Researcher: The target is the iron-sulfur cluster repair protein YtfE from Nocardiopsis: MTGRLAGHPATPFSESEHMNDESTAPVPRGQRVEALGDQLVKVHDMLRAELASLRRDLAAGRGASGDGVPFEQQLRKKCLSFCGFLHGHHTAEDERLLPGLAESHPGLAPVLERLTREHSVISRSLDRIQELVESGDPVRVRDDVERFAAEVEAHLDYEERQIVEALNSYGPVVI

The starting design is a nanobody: EVQLVESGGGVVQPGGSLRLSCVASRITVSNSVMAWYRQTPGNQRDWLATIMYLGPTSYADSVKGRFTVSRDNAKNTVYLQMNSLRPEDTALYYCRDIFGNYWGQGTLVTVSS

The predicted pose of the binder on its target:
């Protein structure tokens, strides 16, 4: 998630091109824009990709692999992987990222409280989906996964809109 | 209290390689955001690389393609692999825990012929 934006933002589209070589790369500067907020988006895109893959398998009624593994086993493995990633992501947020933002950006308190509540809701939904997949009837799980996916996507979108800019201010801002 | 201890610095010729280590205590690197910086005398610390929980990494343009940050969760350690070293890479290198704002004491890298 890093631009090379070469020590100053790329020149704006402004007419201020005084022929001073927008072509030159200035001395390297920190990539403040790609700090924590941009990396959070990369984590979210990994989660989105995993969830999309699970949804495609459920919609098709079969796994993507033709290696002879039964669909139910492929589904269980993929669900376990996604659940682990999402749990790990929310654990890191609850234990480190959100408390850090609360200290540095007190005005975000209502946003952070909502994110924590949404993590709890998602966690319960995730437990239910794991139970359904482990009970061996993945067809019954499809509608629940679609509702869950909508919930997760809305959560990720809200989080990005609310905290990415604040997280990017953490970058190499202070020595 | 959190401690970060860097090691692996030394003297190397241009074009050479070094691997720096940052061993953490009292925090878990697997759910943290860890970063590497460097500092030359009289200058502020320059950000070099960041590794986020779940694995995303980011690099300053000056080191992209030459430096790689990684971690070993079992050893609670973050690494900076530095290849194709240049004289301008000579600096004191620091590890940082971003959210806790803890810094190590640094390890010196000298690149000279």

How does it sit?

Modeller: All structures and outcomes here are computed, not measured. Numbering runs sequentially along each chain, without an antibody scheme.

The nanobody's loops lie against a largely helical surface. In CDR1, Asn31 and Ser32 hydrogen-bond to target Glu95 and Arg96, respectively. In CDR2, Met52 meets target Gln39 and Leu40, Tyr53 and Leu54 share target His89, and Pro56 rests on target Val43 and Met46. In CDR3, Asp97 forms a salt bridge with target Arg96, while Ile98 and Phe99 cover a nonpolar patch around target Leu36. This design is our first reference, the running best on which each round builds and against which it is judged.

Researcher: What do I27V and F99L do?

Modeller: Together they are predicted to impair binding. Binder Ile27 only grazes target Arg96, but Phe99 lies against target Leu36, Leu97 and Leu167. Leucine may fill that patch less well than a ring, though the variant cannot be placed reliably and either replacement could be responsible.

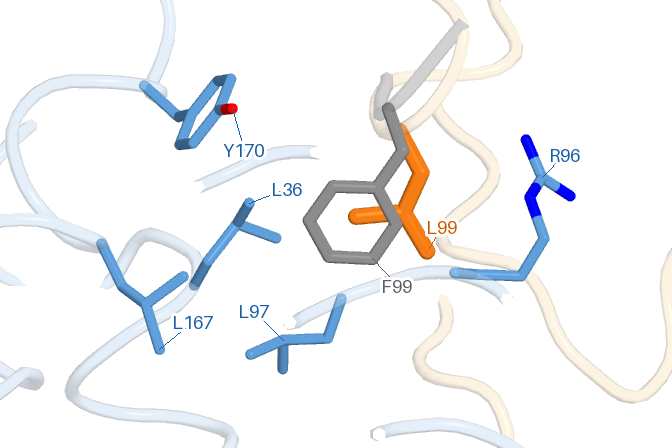
F99L overlaid on the reference pose, with the old side chain gray, the new one orange, and target residues including Leu36, Leu97 and Leu167 blue. These views use one predicted model apiece and draw its polar contacts as dashes; the text follows the consensus of the predictions, so the two can differ.

Researcher: And L54R with I98L?

Modeller: That pair is computed to be strongly unfavorable, and its pose is uncertain. In the reference, Leu54 touches target His89 and Ile98 touches target Leu36. Arginine brings charge to one contact and leucine changes the branching at the other, so either might spoil the fit.

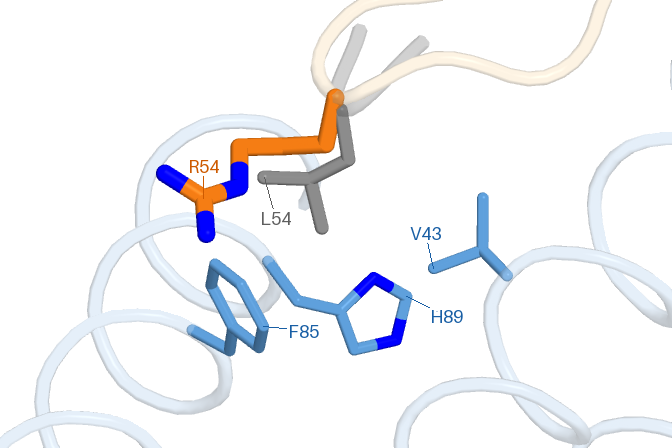
L54R overlaid on the reference pose, near target Val43, Phe85 and His89.

Researcher: What about S58N and F99D?

Modeller: The variant is expected to be a much weaker binder, with no dependable placement. Binder Ser58 only brushes target Glu34 and Gln39. Putting aspartate among the target leucines around Phe99 looks costly, since burying charge strips away its water, but this round cannot separate the replacements.

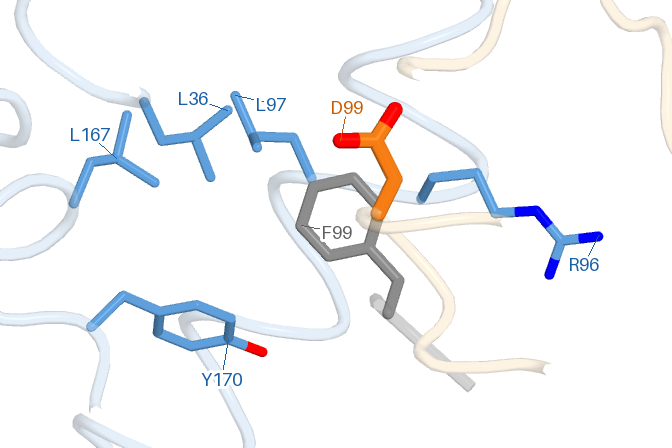
F99D with target Leu36, Leu97 and Leu167.

Researcher: How do S32Y and I51E fare?

Modeller: They are expected to reduce affinity sharply. Tyrosine may be too bulky where Ser32 bonds to target Arg96. Binder Ile51 has no consistent target contact, so glutamate there might disturb the nanobody itself. Without a trustworthy pose, both remain guesses.

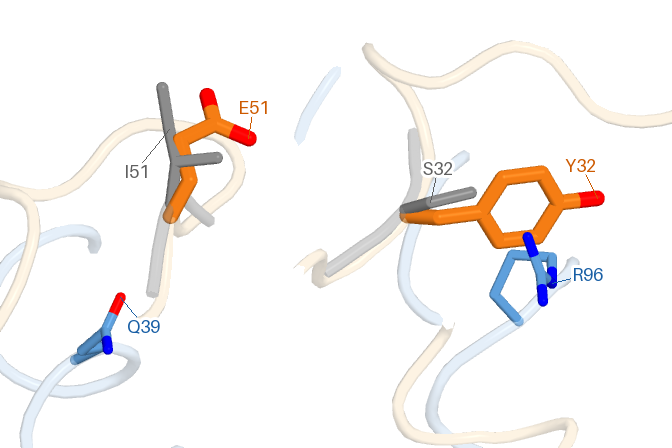
S32Y and I51E overlaid on the reference pose, with target Gln39 and Arg96.

Researcher: What happens with I27Y and N31I?

Modeller: They are predicted to improve binding, and both enter the reference. Where Ile27 skimmed target Arg96, Tyr27 lies against it and hydrogen-bonds to it. Asn31 touched target Ala92 and bonded to Glu95; Ile31 gives up that bond but spreads across target Thr91, Ala92, Glu95 and Arg96.

The pose shifts, bringing binder Phe99 onto target Gly100 and breaking binder Asp97's salt bridge. Broader CDR1 contact may outweigh the lost polar links, though neither replacement can take sole credit.

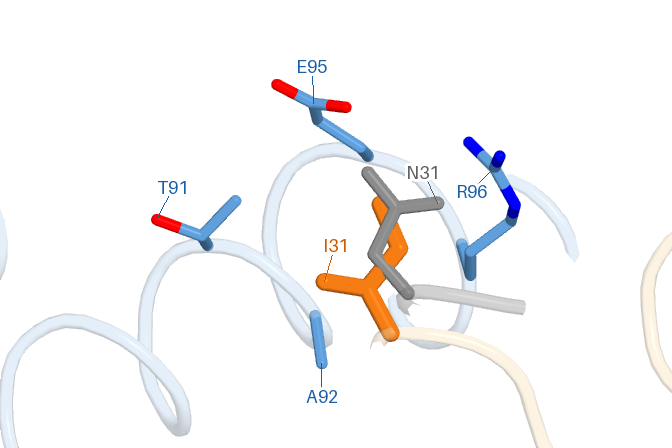
N31I with target Thr91, Ala92, Glu95 and Arg96.

Researcher: And Y27N on that reference?

Modeller: It is computed to be highly unfavorable, leaving the pose unresolved. Asparagine can form hydrogen bonds, but it probably lacks the reach and broad face that Tyr27 offers target Arg96.

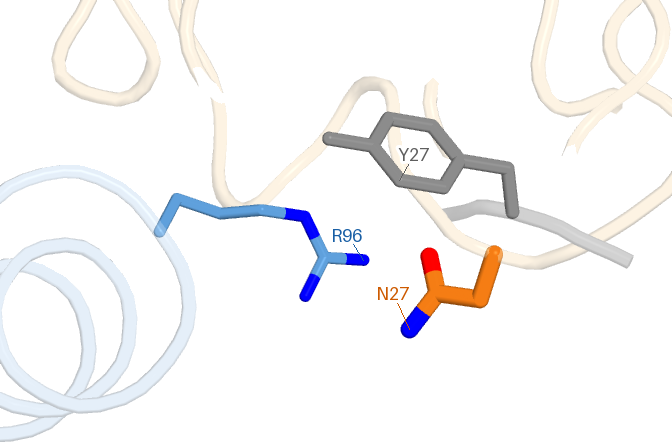
Y27N overlaid on the reference pose, beside target Arg96.

Researcher: What does F99D do alone?

Modeller: It is predicted to impair binding severely. Binder Phe99 now nestles among target Leu36, Arg96, Leu97, Gly100, Leu167 and Tyr170, whereas the variant has no credible placement. Despite the nearby arginine, this mostly nonpolar pocket seems ill suited to a short, charged side chain.

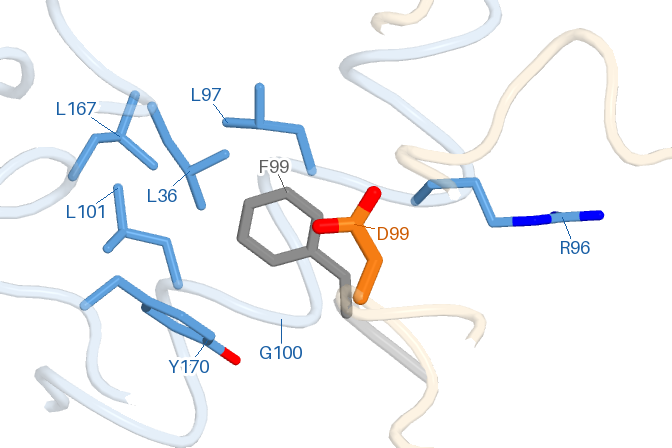
F99D overlaid on the reference pose, among target Leu36, Arg96, Leu97, Leu167 and Tyr170.

Researcher: How about Y53Q with R96H, at the binder's own Arg96?

Modeller: The pair is expected to reduce affinity greatly. Binder Tyr53 contacts target Val43, His89, Ala92 and Leu97, while binder Arg96, in CDR3, reaches target Pro172 and Val173. Losing either the aromatic surface or the long side chain could matter, but the new contacts cannot be established.

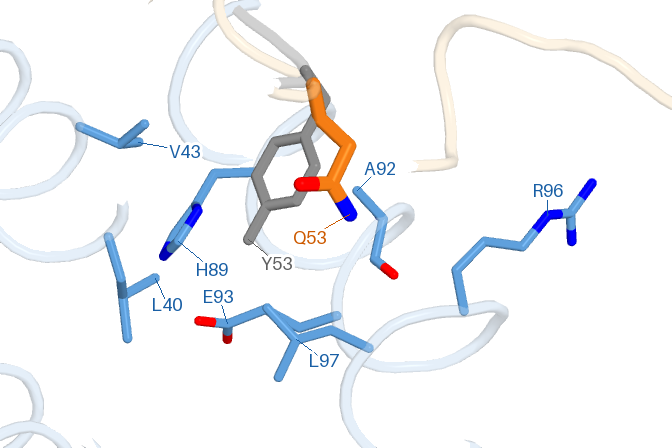
Y53Q overlaid on the reference pose, with target Val43, His89, Ala92 and Leu97.

Researcher: And F99W?

Modeller: This variant is expected to be a far weaker binder, and its position on the target is unclear. Tryptophan is still aromatic, so the likely difficulty is size or shape: the pocket by target Leu36, Leu97 and Leu167 may not accommodate a double ring.

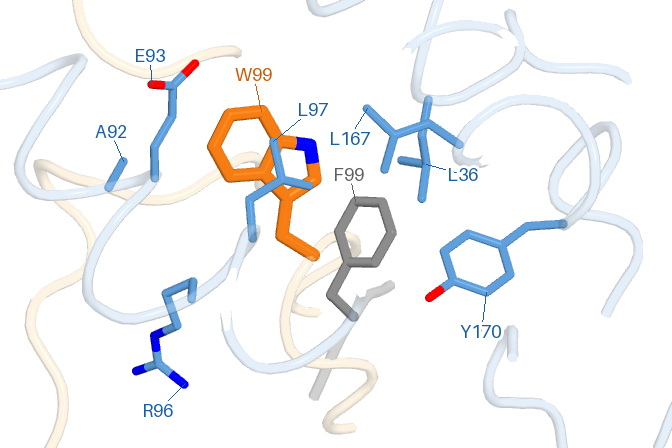
F99W with target Leu36, Leu97, Leu167 and Tyr170.

Researcher: What does M52F do?

Modeller: It is expected to enhance affinity and is carried forward. Binder Phe52 keeps methionine's contacts with target Gln39 and Leu40 and adds Leu36, Val43 and Leu97. As the only replacement, it earns the credit, probably because a rigid ring fills this hydrophobic site more fully than a flexible chain.

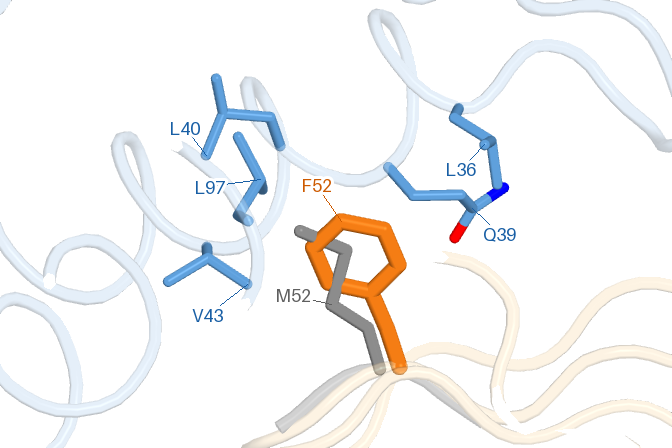
M52F with target Leu36, Gln39, Leu40, Val43 and Leu97.

Researcher: What about S58N with G100L?

Modeller: The combination is computed to be favorable and becomes the reference. In CDR2, Asn58 turns serine's glancing contact into a hydrogen bond with the backbone of target Glu34. In CDR3, Leu100 leans on target Arg96, where glycine made no lasting contact.

As the pose shifts, target Arg96 bonds to binder Thr28's backbone instead of Tyr27. Binder Gln44 leaves target Gln31, and binder Tyr53 leaves target Leu97. Either replacement may drive the gain. S58N also accompanied F99D earlier, so one unfavorable pairing need not rule a replacement out.

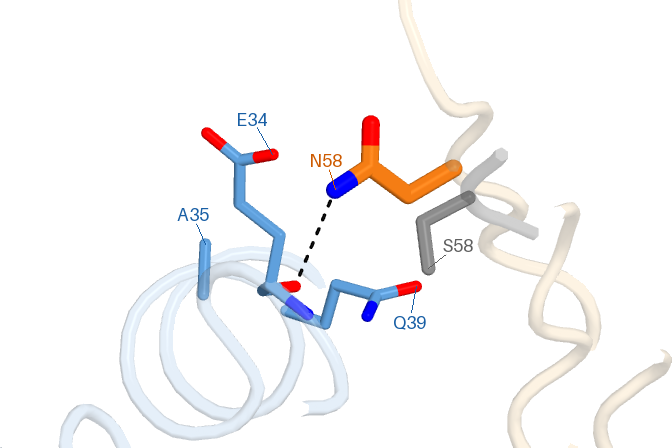
S58N with target Glu34, Ala35 and Gln39.

Researcher: How does F99I fare?

Modeller: It is predicted to impair binding. Ile99 retains target Leu97 and Tyr170 but loses Leu36, Arg96, Gly100 and Leu167. The pose moves, parting binder Ile31 from target Thr91 and Glu95, and binder Phe52 from target Leu97. Being hydrophobic is apparently not enough here.

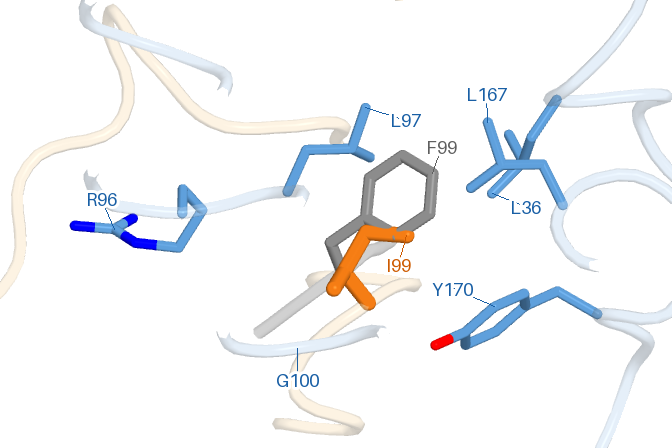
F99I with target Leu36, Leu97, Leu167 and Tyr170.

Researcher: And S32N with F52W?

Modeller: They are computed to be very unfavorable, with no settled pose. Binder Ser32 bonds to target Arg96, and Phe52 fits against target Leu36, Gln39, Leu40 and Leu97. Both replacements add bulk while keeping similar chemistry, suggesting crowding at one site or both.

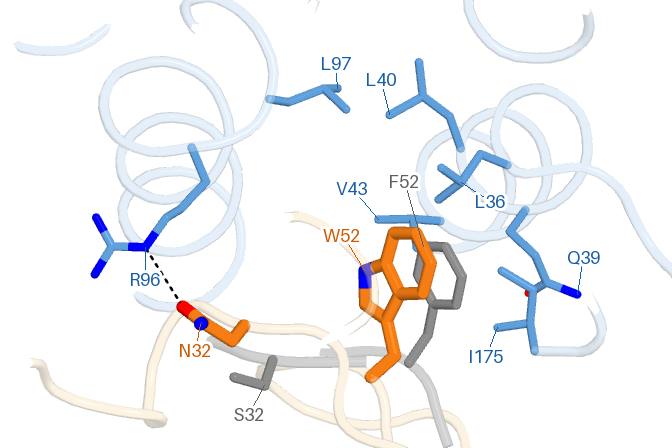
F52W and S32N with target Leu36, Gln39, Leu40, Arg96 and Leu97.

Researcher: What comes of T28Q and F99M?

Modeller: They are expected to reduce affinity substantially. Binder Gln28 preserves the bond to target Arg96, which uses the binder's backbone. Met99 holds target Leu97, Gly100 and Tyr170 but loses Leu36, Arg96 and Leu167. The pose shifts, separating binder Pro56 from target Met46 and binder Arg96 from target Pro172. Poorer pocket filling is plausible, though T28Q may contribute.

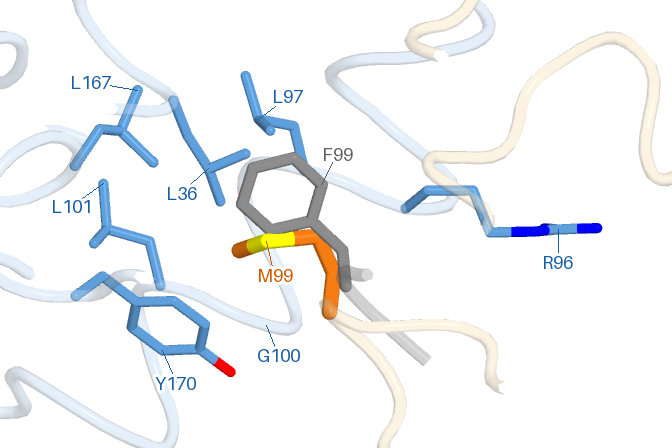
F99M with target Leu36, Leu97, Gly100, Leu167 and Tyr170.

Researcher: How about F52L and I98W?

Modeller: These are predicted to impair binding greatly, and no reliable arrangement emerges. Leucine may cover less around target Leu36 and Leu40 than Phe52 does. Binder Ile98 now touches target Val33 and Tyr170, where tryptophan could be too large.

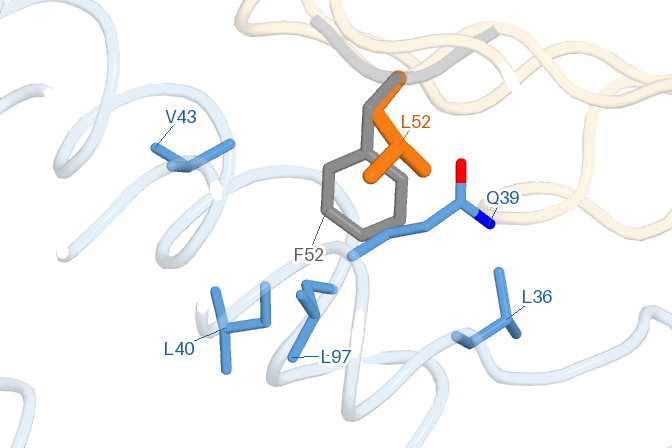
F52L overlaid on the reference pose, with target Leu36, Gln39, Leu40 and Leu97.

Researcher: What do F52M and L100G do?

Modeller: Restoring these starting residues is computed to be strongly unfavorable. It removes both the ring against the target's leucines and the side chain against target Arg96. That agrees with the earlier gains, although the pose is undetermined and the loss cannot be apportioned.

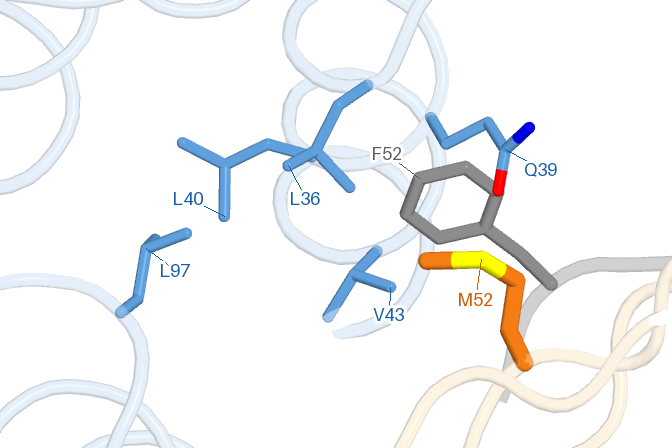
F52M with target Leu36, Gln39, Leu40, Val43 and Leu97.

Researcher: And T57S with L100F?

Modeller: The result is expected to be a much weaker binder, without a convincing pose. Binder Thr57 hardly reaches target Gln39, while Leu100 rests against target Arg96. Phenylalanine might fit poorly, or threonine might support CDR2, but the contacts do not explain so large a drop.

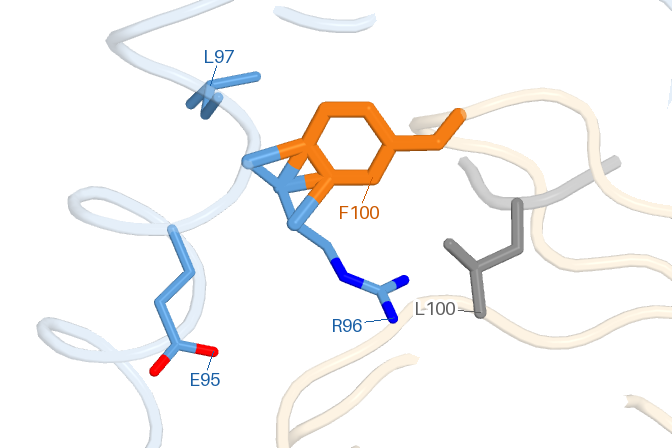
L100F with target Glu95, Arg96 and Leu97.

Researcher: What about T50S and I98G?

Modeller: They are expected to reduce affinity steeply, so the reference stands. Binder Thr50 and Ile98 both touch target Val33, and Ile98 also meets target Tyr170. Both replacements remove nonpolar surface, and glycine may loosen CDR3, though the variant's pose is too uncertain to tell.

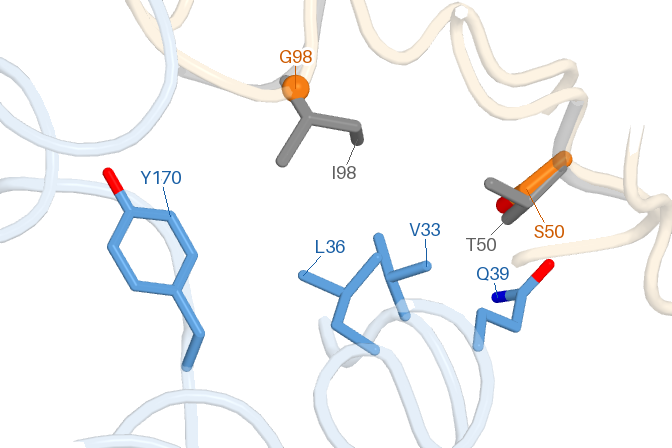
I98G and T50S overlaid on the reference pose, with target Val33, Leu36, Gln39 and Tyr170.

Researcher: Which design is best overall?

Modeller: The one carrying I27Y, N31I, M52F, S58N and G100L. It is expected to be a far stronger binder than the start, and its interface is modelled with confidence: EVQLVESGGGVVQPGGSLRLSCVASRYTVSISVMAWYRQTPGNQRDWLATIFYLGPTNYADSVKGRFTVSRDNAKNTVYLQMNSLRPEDTALYYCRDIFLNYWGQGTLVTVSS

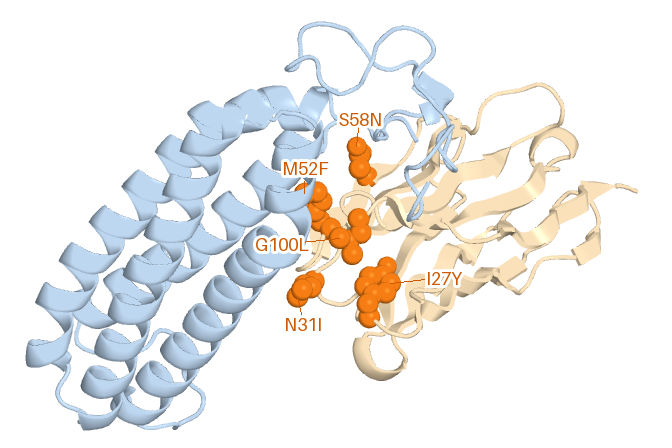
The whole final complex, with the target pale blue, the binder pale orange and side chains that differ from the start as orange spheres.

Researcher: What does this target want from a binder?

Modeller: The predictions favor phenylalanine at binder positions 52 and 99, both against target Leu36 and Leu97. Position 99 looks especially selective: aspartate, tryptophan and isoleucine are each computed to be unfavorable alone, as are pairs containing leucine or methionine.

Around target Arg96, they favor an aromatic Tyr27, aliphatic Ile31 and Leu100, and hydrogen bonds from a small Ser32 and the Thr28 backbone. The starting salt bridge appears dispensable.

Elsewhere, the favored design keeps Tyr53 and Leu54 against target His89, Pro56 against target Val43 and Met46, Thr50 and Ile98 against target Val33, and Asn58 bonded to target Glu34's backbone. Framework Tyr37 and Trp47 meet the target stretch from Gly30 to Glu34. Support for these rests on contacts or paired replacements only.

Overall, the predictions favor closely fitted nonpolar side chains bordered by hydrogen bonds. They argue against putting charge in the leucine-lined pocket, enlarging its occupants to tryptophan, or trimming side chains that already lie against the target.